# Mutating a minibinder against an actinomycete EF-hand protein

The target is an EF-hand domain-containing protein from Actinomycetes, and the sequence used may be a single domain of it. The binding site lies mostly on helices, with adjoining loops, and mixes small nonpolar side chains with charged ones.

Target sequence: MTTAIKNDRLQKRFQKWDVNGNGRIEKSDFEAEAKRIISAFGEDQTSPQARAVQDSFKTMFEFLADKAGVGPNGSLNERQFTEVIEAQIFQEGDAGFARVVRPTISAIVGLCDTDGDGEVDQREFAKWLDAIGVEASAVAPAFRAIDVNGNGKLTVDELVHAVRDYHLGKSDVPLLGK

Starting design, a 69-residue minibinder: SDDEENLTPEQRRANRFLRRMFREDLEELKKEGDKDAIIRFMFYFMKKYGDHMSPKLMMEVMRMFNAAL

In silico complex, binder last:
Amino acid sequence: MTTAIKNDRLQKRFQKWDVNGNGRIEKSDFEAEAKRIISAFGEDQTSPQARAVQDSFKTMFEFLADKAGVGPNGSLNERQFTEVIEAQIFQEGDAGFARVVRPTISAIVGLCDTDGDGEVDQREFAKWLDAIGVEASAVAPAFRAIDVNGNGKLTVDELVHAVRDYHLGKSDVPLLGK
Amino acid sequence: SDDEENLTPEQRRANRFLRRMFREDLEELKKEGDKDAIIRFMFYFMKKYGDHMSPKLMMEVMRMFNAAL
């Protein structure tokens, strides 16, 4: 996959997280995104599952802000966002990406995991994609692409890998939304 | 013990979720070998989620934490 696809996906990620469209992402944008995701699953905003989603987005913002040097109550423009992602997450490989993103993916699994087994079956995965606005026809092909061992269940680790692959342009499965 | 049997369905779901999240996050921290990070995680987890934890889950979390040190 080309650098152009990666750059386009990072730009779209920034635009999506810049909820008020002011060209800067700040803590309130991540708080708003967490609330939107929780509501899309129909989850009580005060449940432990919802707290985990909110906390994961707060921690992710705090990481980005710290690496950009703007402080926990600061903001990042698109250039700062892109530079931090490239320098601090992609450059550090899979482990660096997982450290930043895994808490969020794990929390979202908690929202869709209705039978409590900690893994995501295709039915639960359909709820995830529906909550982020991905069409139902994409569910089966995306599930098969992530379920590399073919056991009919997706682990948090498989999902984290898929999120990284999307942003690197290696796949087209947009687990955090387009 | 009666408290465990009297948990609502939502409280039981929350406790299953918290147990799994704690175990998974702890296992990831153990791979990094940073015991100070494990200690910070334990305090933060208790602060953030302790009000939702049954007594049984609290004991299990403490056992997992101690075994990880």

The binder meets the site with helices 1 and 2, around target P48, R51, A52 and D55. All structures and binding outcomes here come from computation, and none is an experimental measurement. In each round, a script mutates the parent sequence, meaning the best design so far, and the variant is compared with that parent.

## Round 1: K48R

Binder K48, in helix 2, forms a salt bridge with target D55 and hydrogen-bonds through its backbone to target R51. The K48R variant is predicted to associate far more readily and becomes the parent sequence.

Arginine keeps both interactions, lies against target R51 despite their like charges, and hydrogen-bonds to target Q54. Binder Y49 also gains a hydrogen bond to the backbone of target A52. The broad, flat guanidinium group probably helps by combining charge pairing with packing.

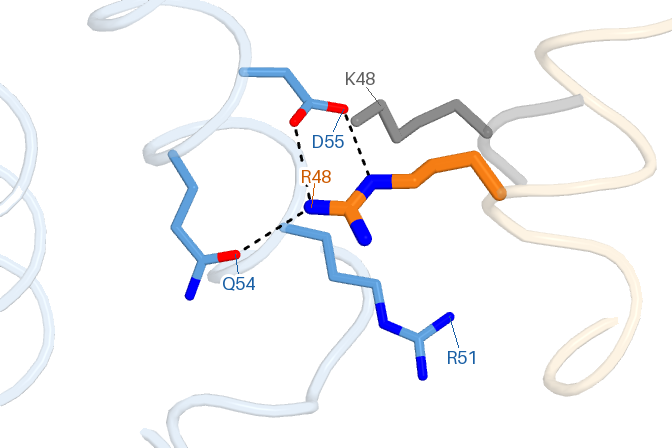
K48R beside target R51, Q54 and D55, with the old side chain in gray, the new one in orange and target residues in blue. Only one of the repeated predictions is pictured each time, with dashes for its possible hydrogen bonds; some don't hold up in repeat predictions, and the text doesn't count them.

## Round 2: F17Q+L18F

In helix 1, binder F17 rests against target P48, Q49, A52 and G110, while its neighbor L18 touches target P48. In the model, F17Q+L18F is a large loss for binding, and the parent sequence stands.

The variant has no reliable bound position. A polar amide may be a poor match for this largely nonpolar patch, or the new ring at 18 may crowd it, but the pair does not separate these possibilities.

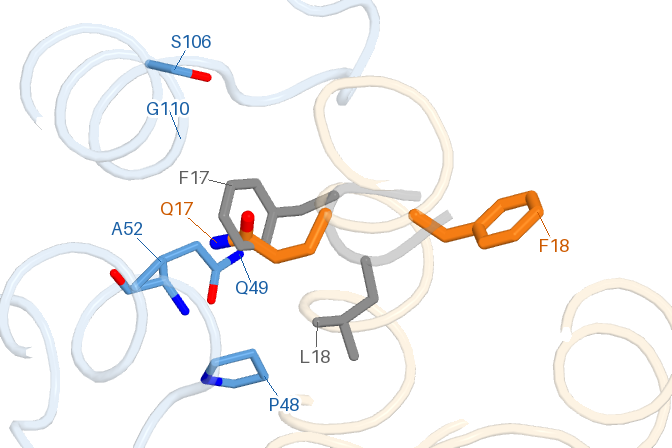
F17Q+L18F laid onto the parent's pose, with target P48, Q49, A52, S106 and G110.

## Round 3: Y49T

Binder Y49, in helix 2, contacts target P48 and R51 and hydrogen-bonds to the backbone of target A52. Y49T appears to impair predicted binding severely and is discarded.

Threonine makes no lasting contact with the target, and binder R48 stops packing against target R51. Although threonine also has a hydroxyl, it is probably too short to reach the surface that tyrosine covers.

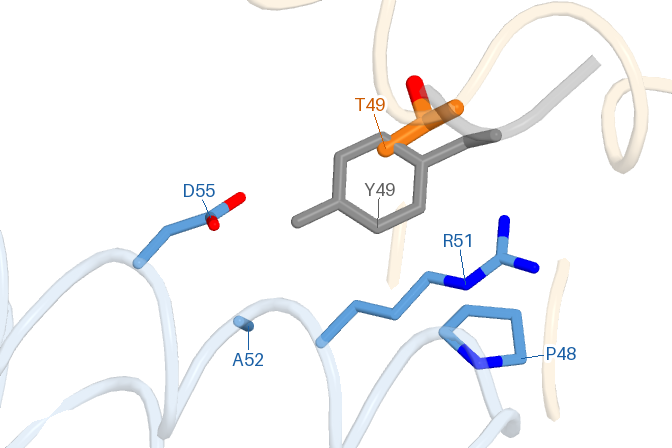
Y49T with target P48, R51, A52 and D55.

## Round 4: A14G+H52F

Binder A14 in helix 1 and H52 in helix 2 both lean on target P48. The A14G+H52F variant is expected to associate more readily than the parent sequence and replaces it.

G14 only grazes target P48 and Q49, whereas F52 spreads across target S47, P48 and R51. Binder Y49 gains a hydrogen bond to target D55, and binder D51 loses a salt bridge to target R51. A nonpolar ring plausibly suits the proline surface, though neither mutation can be credited alone.

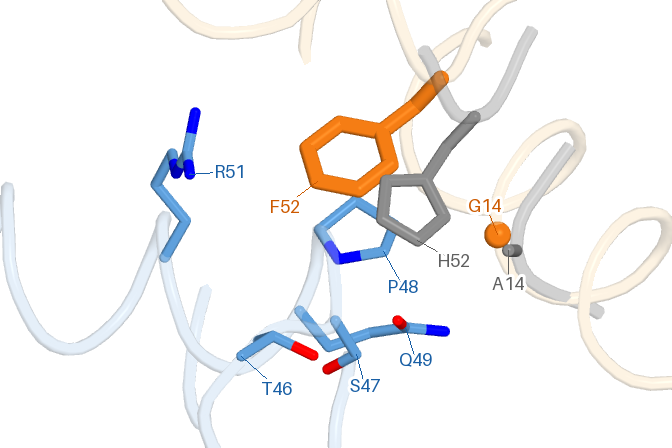
A14G+H52F with target T46, S47, P48, Q49 and R51.

## Round 5: E32Q

Binder E32, in helix 1, makes only marginal contact with target R99. By this calculation, E32Q is essentially neutral for binding, so it is not carried forward.

Glutamine has no persistent target contact. The charge it removes sits at the rim of the interface, where surrounding water probably weakens any attraction.

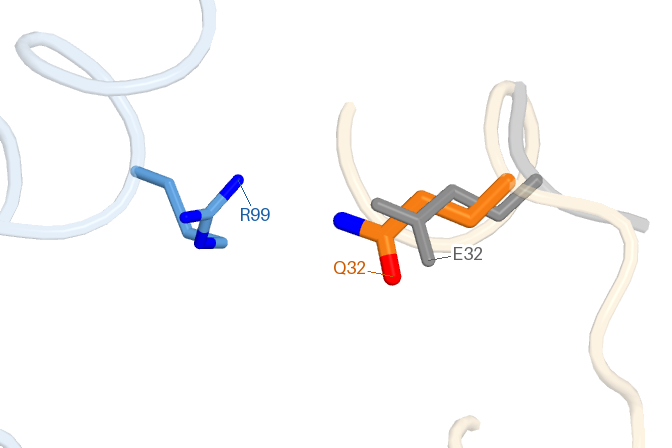
E32Q with target R99.

## Round 6: R48K+F52H

Binder R48 pairs with target D55 and both packs against and backbone-bonds to target R51, while binder F52 covers target S47, P48 and R51. R48K+F52H, which restores the starting residues at both positions, appears to impair modelled binding. The parent sequence is retained.

K48 keeps the backbone bond but touches target D55 without a salt bridge. H52 contacts target S47 and P48 and hydrogen-bonds to the backbone of target T46. Binder Y49 loses its bond to target D55, and binder E10 approaches the like-charged target E43. Binder D51 regains its salt bridge, which apparently does not make up for the weaker engagement of target D55 and reduced packing on target R51.

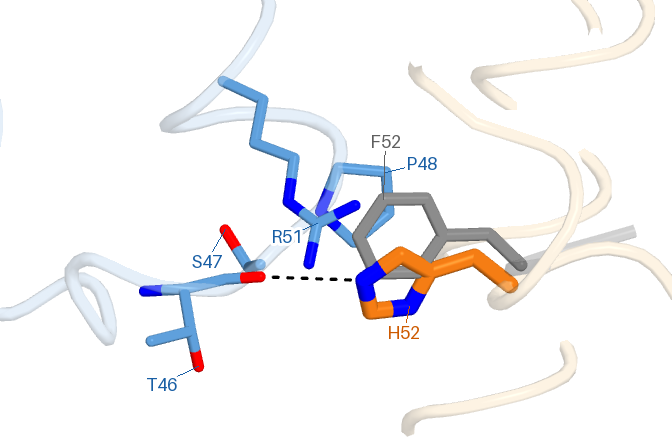
The F52H mutation with target T46, S47, P48 and R51.

## Round 7: Y49R+F52L

Binder Y49 lies on target R51 and A52, hydrogen-bonding to the A52 backbone and to target D55. Binder F52 covers target S47, P48 and R51. The Y49R+F52L variant is predicted to associate far less readily and is dropped.

R49 forms a salt bridge with target D55 but loses the tyrosine's packing, and L52 no longer reaches target S47. Binder D51 pairs with target R51, while binder Y44 loses its hydrogen bond to target D55. New salt bridges seem unable to replace the aromatic packing, although each mutation's share is unknown.

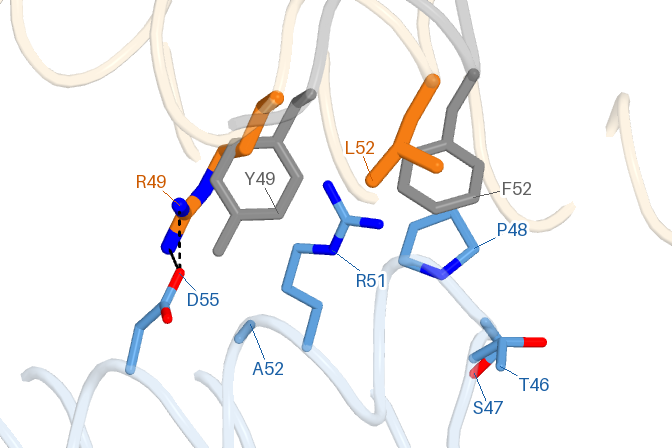
Y49R+F52L with target T46, S47, P48, R51, A52 and D55.

## Round 8: R48P

Binder R48 bridges to target D55 and engages target R51 through both side chain and backbone. R48P is a computed loss for binding, and the parent keeps its arginine.

Proline preserves the backbone bond and packing with target R51 but cannot form the salt bridge. Binder Y44 also lets go of target D55, and binder F52 of target R51. The missing charge is a likely cause, and proline may also distort helix 2.

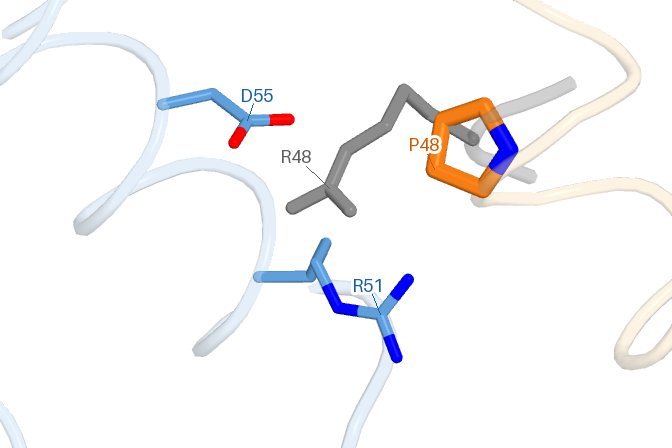
Binder mutation R48P with target R51 and D55.

## Round 9: F17I

Binder F17 sits among target P48, Q49, A52 and G110. F17I appears to weaken predicted binding greatly and is not kept.

The model cannot place this variant on the target with confidence. Isoleucine is nonpolar but smaller and branched near the backbone, which suggests that the patch needs the size and flat shape of the ring. Losing that ring could also account for round 2.

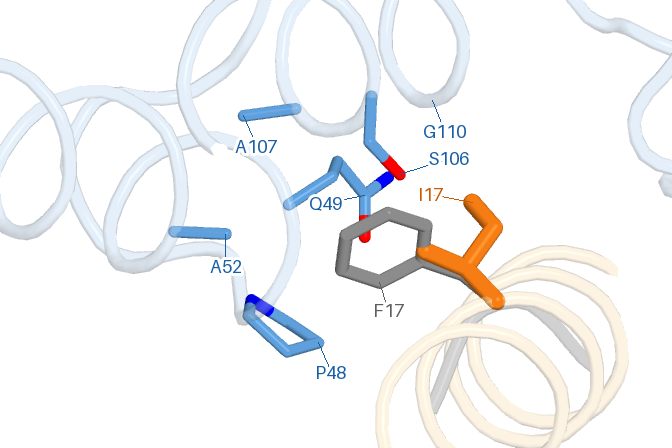
F17I with target P48, Q49, A52, S106, A107 and G110.

## Round 10: R20M+M21F

In helix 1 of the parent, R20 touches target G118 and M21 touches target A52. The R20M+M21F variant is expected to associate about as readily as the parent sequence, which stays in place.

M20 contacts target V109, G116 and G118, and F21 extends from target A52 to P103, S106 and A107. Binder E24 gains a salt bridge to target R102 and contact with V156, and binder E28 settles against target R102. Binder R13 loses a hydrogen bond to the backbone of target L111. The contacts do not explain why this broader interface brings no predicted gain.

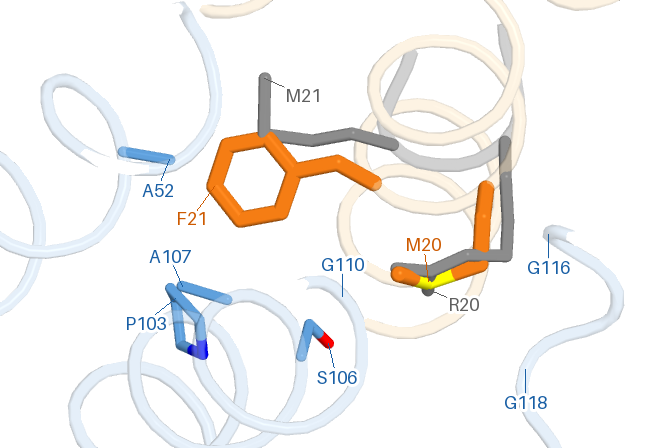
R20M+M21F with target A52, P103, S106, A107, G110, G116 and G118.

## Round 11: L18Q+E28K

Binder L18 packs against target P48, and binder E28, further along helix 1, just brushes target R102. According to the model, L18Q+E28K is a major loss for binding, so neither mutation is retained.

No dependable bound arrangement emerges. Glutamine may be too polar for the proline contact, and lysine may repel target R102. Either effect, or both, could be responsible.

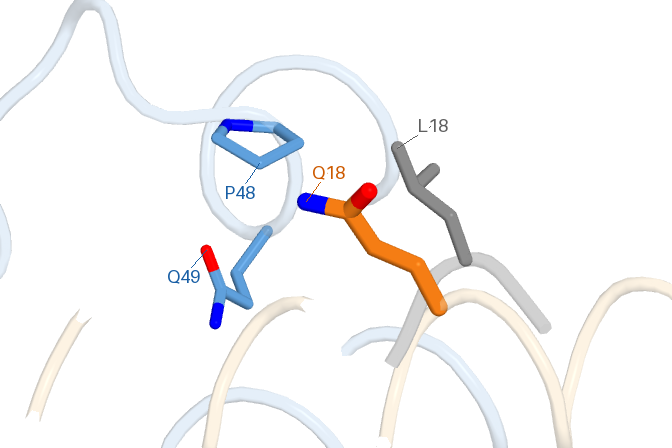
L18Q laid onto the parent's pose, with target P48 and Q49.

## Round 12: R48Y+Y49F

Binder R48 and Y49 both pack on target R51 and bond to target D55, and Y49 also packs on target A52 and bonds to its backbone. R48Y+Y49F appears to impair computed binding sharply, leaving the parent sequence unchanged.

Y48 retains only its backbone bond to target R51. F49 still rests on target R51 and A52 but has no hydroxyl for hydrogen bonding. Neither position now engages target D55, which probably explains much of the decline.

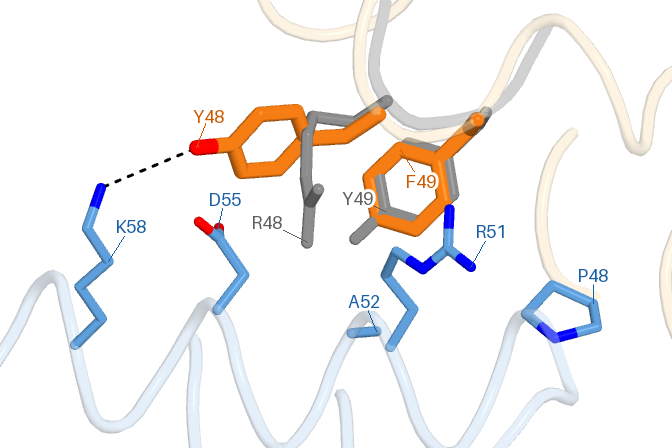
R48Y+Y49F with target P48, R51, A52, D55 and K58.

## Round 13: M21Y+D51E

Binder M21 touches target A52, while binder D51, in helix 2, has no stable target contact. The M21Y+D51E variant is predicted to associate more readily and becomes the parent sequence.

Y21 covers target A52, P103, S106 and A107 and hydrogen-bonds to the P103 backbone. The longer E51 forms a salt bridge with target R51, and binder E24 gains a hydrogen bond to target S106. Phenylalanine covered the same residues in round 10 without a predicted gain, so the hydroxyl may matter, but the differing partner mutations leave this unresolved.

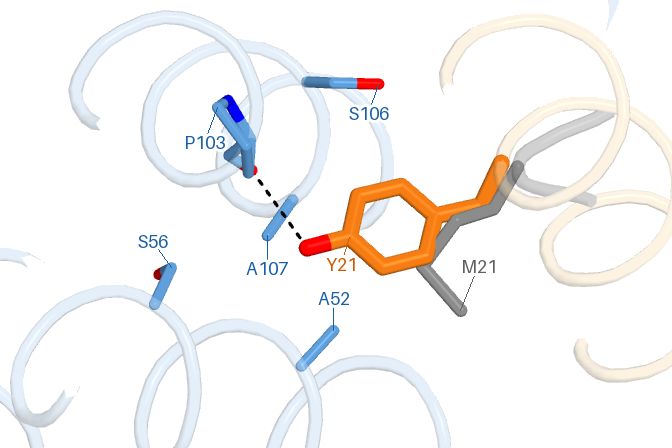
The M21Y mutation with target A52, S56, P103, S106 and A107.

## Round 14: E28Q

Binder E28 now lies against target R102, close to the like-charged target D157. In the prediction, E28Q makes little difference to binding and is not adopted.

Glutamine holds no steady contact with the target. Removing the charge may give up attraction to target R102 while relieving repulsion from target D157, or the position may simply contribute little.

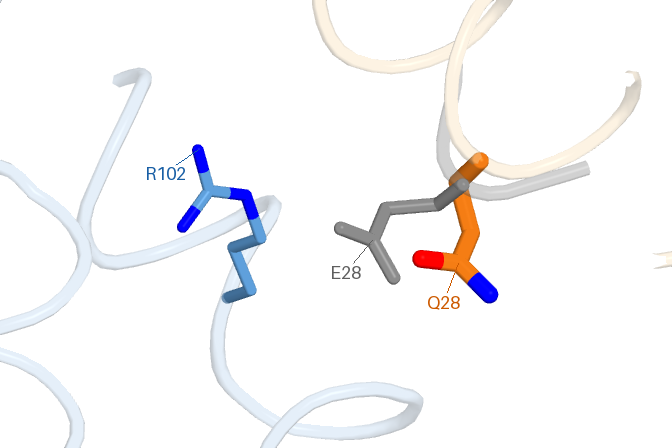
E28Q with target R102.

## Round 15: Y44F

Binder Y44, in helix 2, hydrogen-bonds to target D55. Y44F appears to have essentially no effect on modelled binding, and the parent sequence is kept.

Phenylalanine packs against target D55 instead. The hydroxyl seems dispensable, perhaps because binder R48 and Y49 already supply polar partners for that carboxylate.

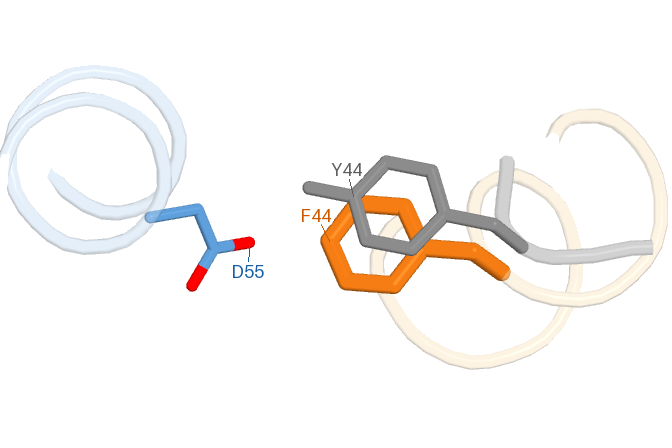
Y44F with target D55.

## Round 16: E4D+Y44F

Binder E4, in the N-terminal loop, has no regular contact with the target, and Y44 bonds to target D55. The E4D+Y44F variant is expected to associate about as readily as the parent sequence and does not replace it.

D4 likewise stays off the target, and F44 again rests on target D55. Taken with round 15, this suggests that shortening the loop's acidic side chain has little effect.

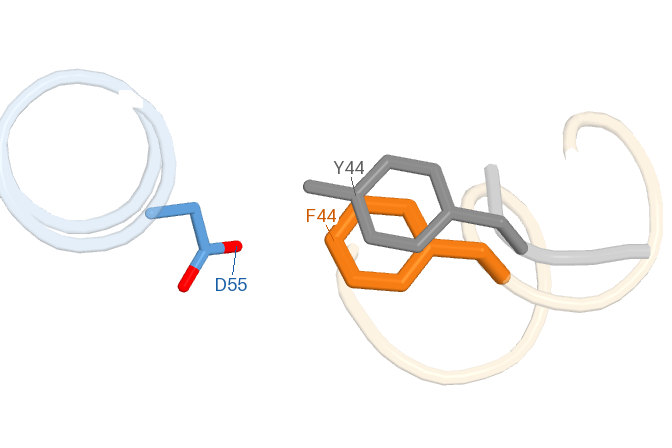
The Y44F mutation of E4D+Y44F, with target D55.

## Round 17: L26A

Binder L26, in helix 1, makes no sustained contact with the target. L26A is a predicted loss for binding and is discarded.

Alanine makes no such contact either, so the interface does not explain the result. Leucine may support the binder's own fold and thereby position its contact residues.

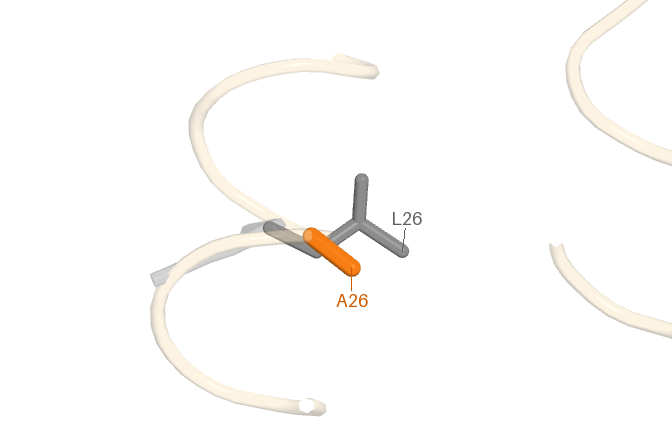
L26A, with no target residue close enough to be drawn.

## The final design

The best design is the round 13 variant, carrying A14G+M21Y+K48R+D51E+H52F. It is predicted to bind far better than the starting design, and its interface is modelled with confidence.

Final sequence: SDDEENLTPEQRRGNRFLRRYFREDLEELKKEGDKDAIIRFMFYFMKRYGEFMSPKLMMEVMRMFNAAL

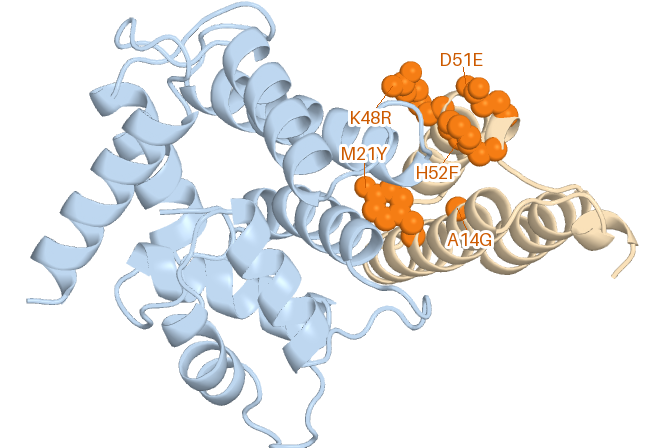
The final complex, with the target in pale blue, the binder in pale orange and side chains that differ from the start as orange spheres.

## What the predictions favor

The predictions favor aromatic coverage of the surface around target P48 and A52. Binder position 17 prefers phenylalanine, and position 49 prefers tyrosine, which both packs and hydrogen-bonds to target D55. Phenylalanine at 52 and tyrosine at 21, the latter reaching target P103, S106 and A107, extend this coverage, though each arrives with a second mutation. Leucine at 18 is the cautious choice, since it is never changed alone.

Among the charged positions, the clearest preference is for arginine at binder 48, paired with target D55 and lying against target R51. Glutamate at binder 51 offers target R51 a salt bridge. Binder R13 and E32 also form salt bridges in the final model, with target E43 and R99, but R13 is untested. Glutamine at 28 or 32 and phenylalanine at 44 are each tolerated.

The predictions argue against replacing the rings at binder 17 or 49 with smaller side chains, putting proline at 48, removing the polar groups at 48 and 49 together, or trimming L26 to alanine. They also show that additional contacts alone do not assure better computed binding.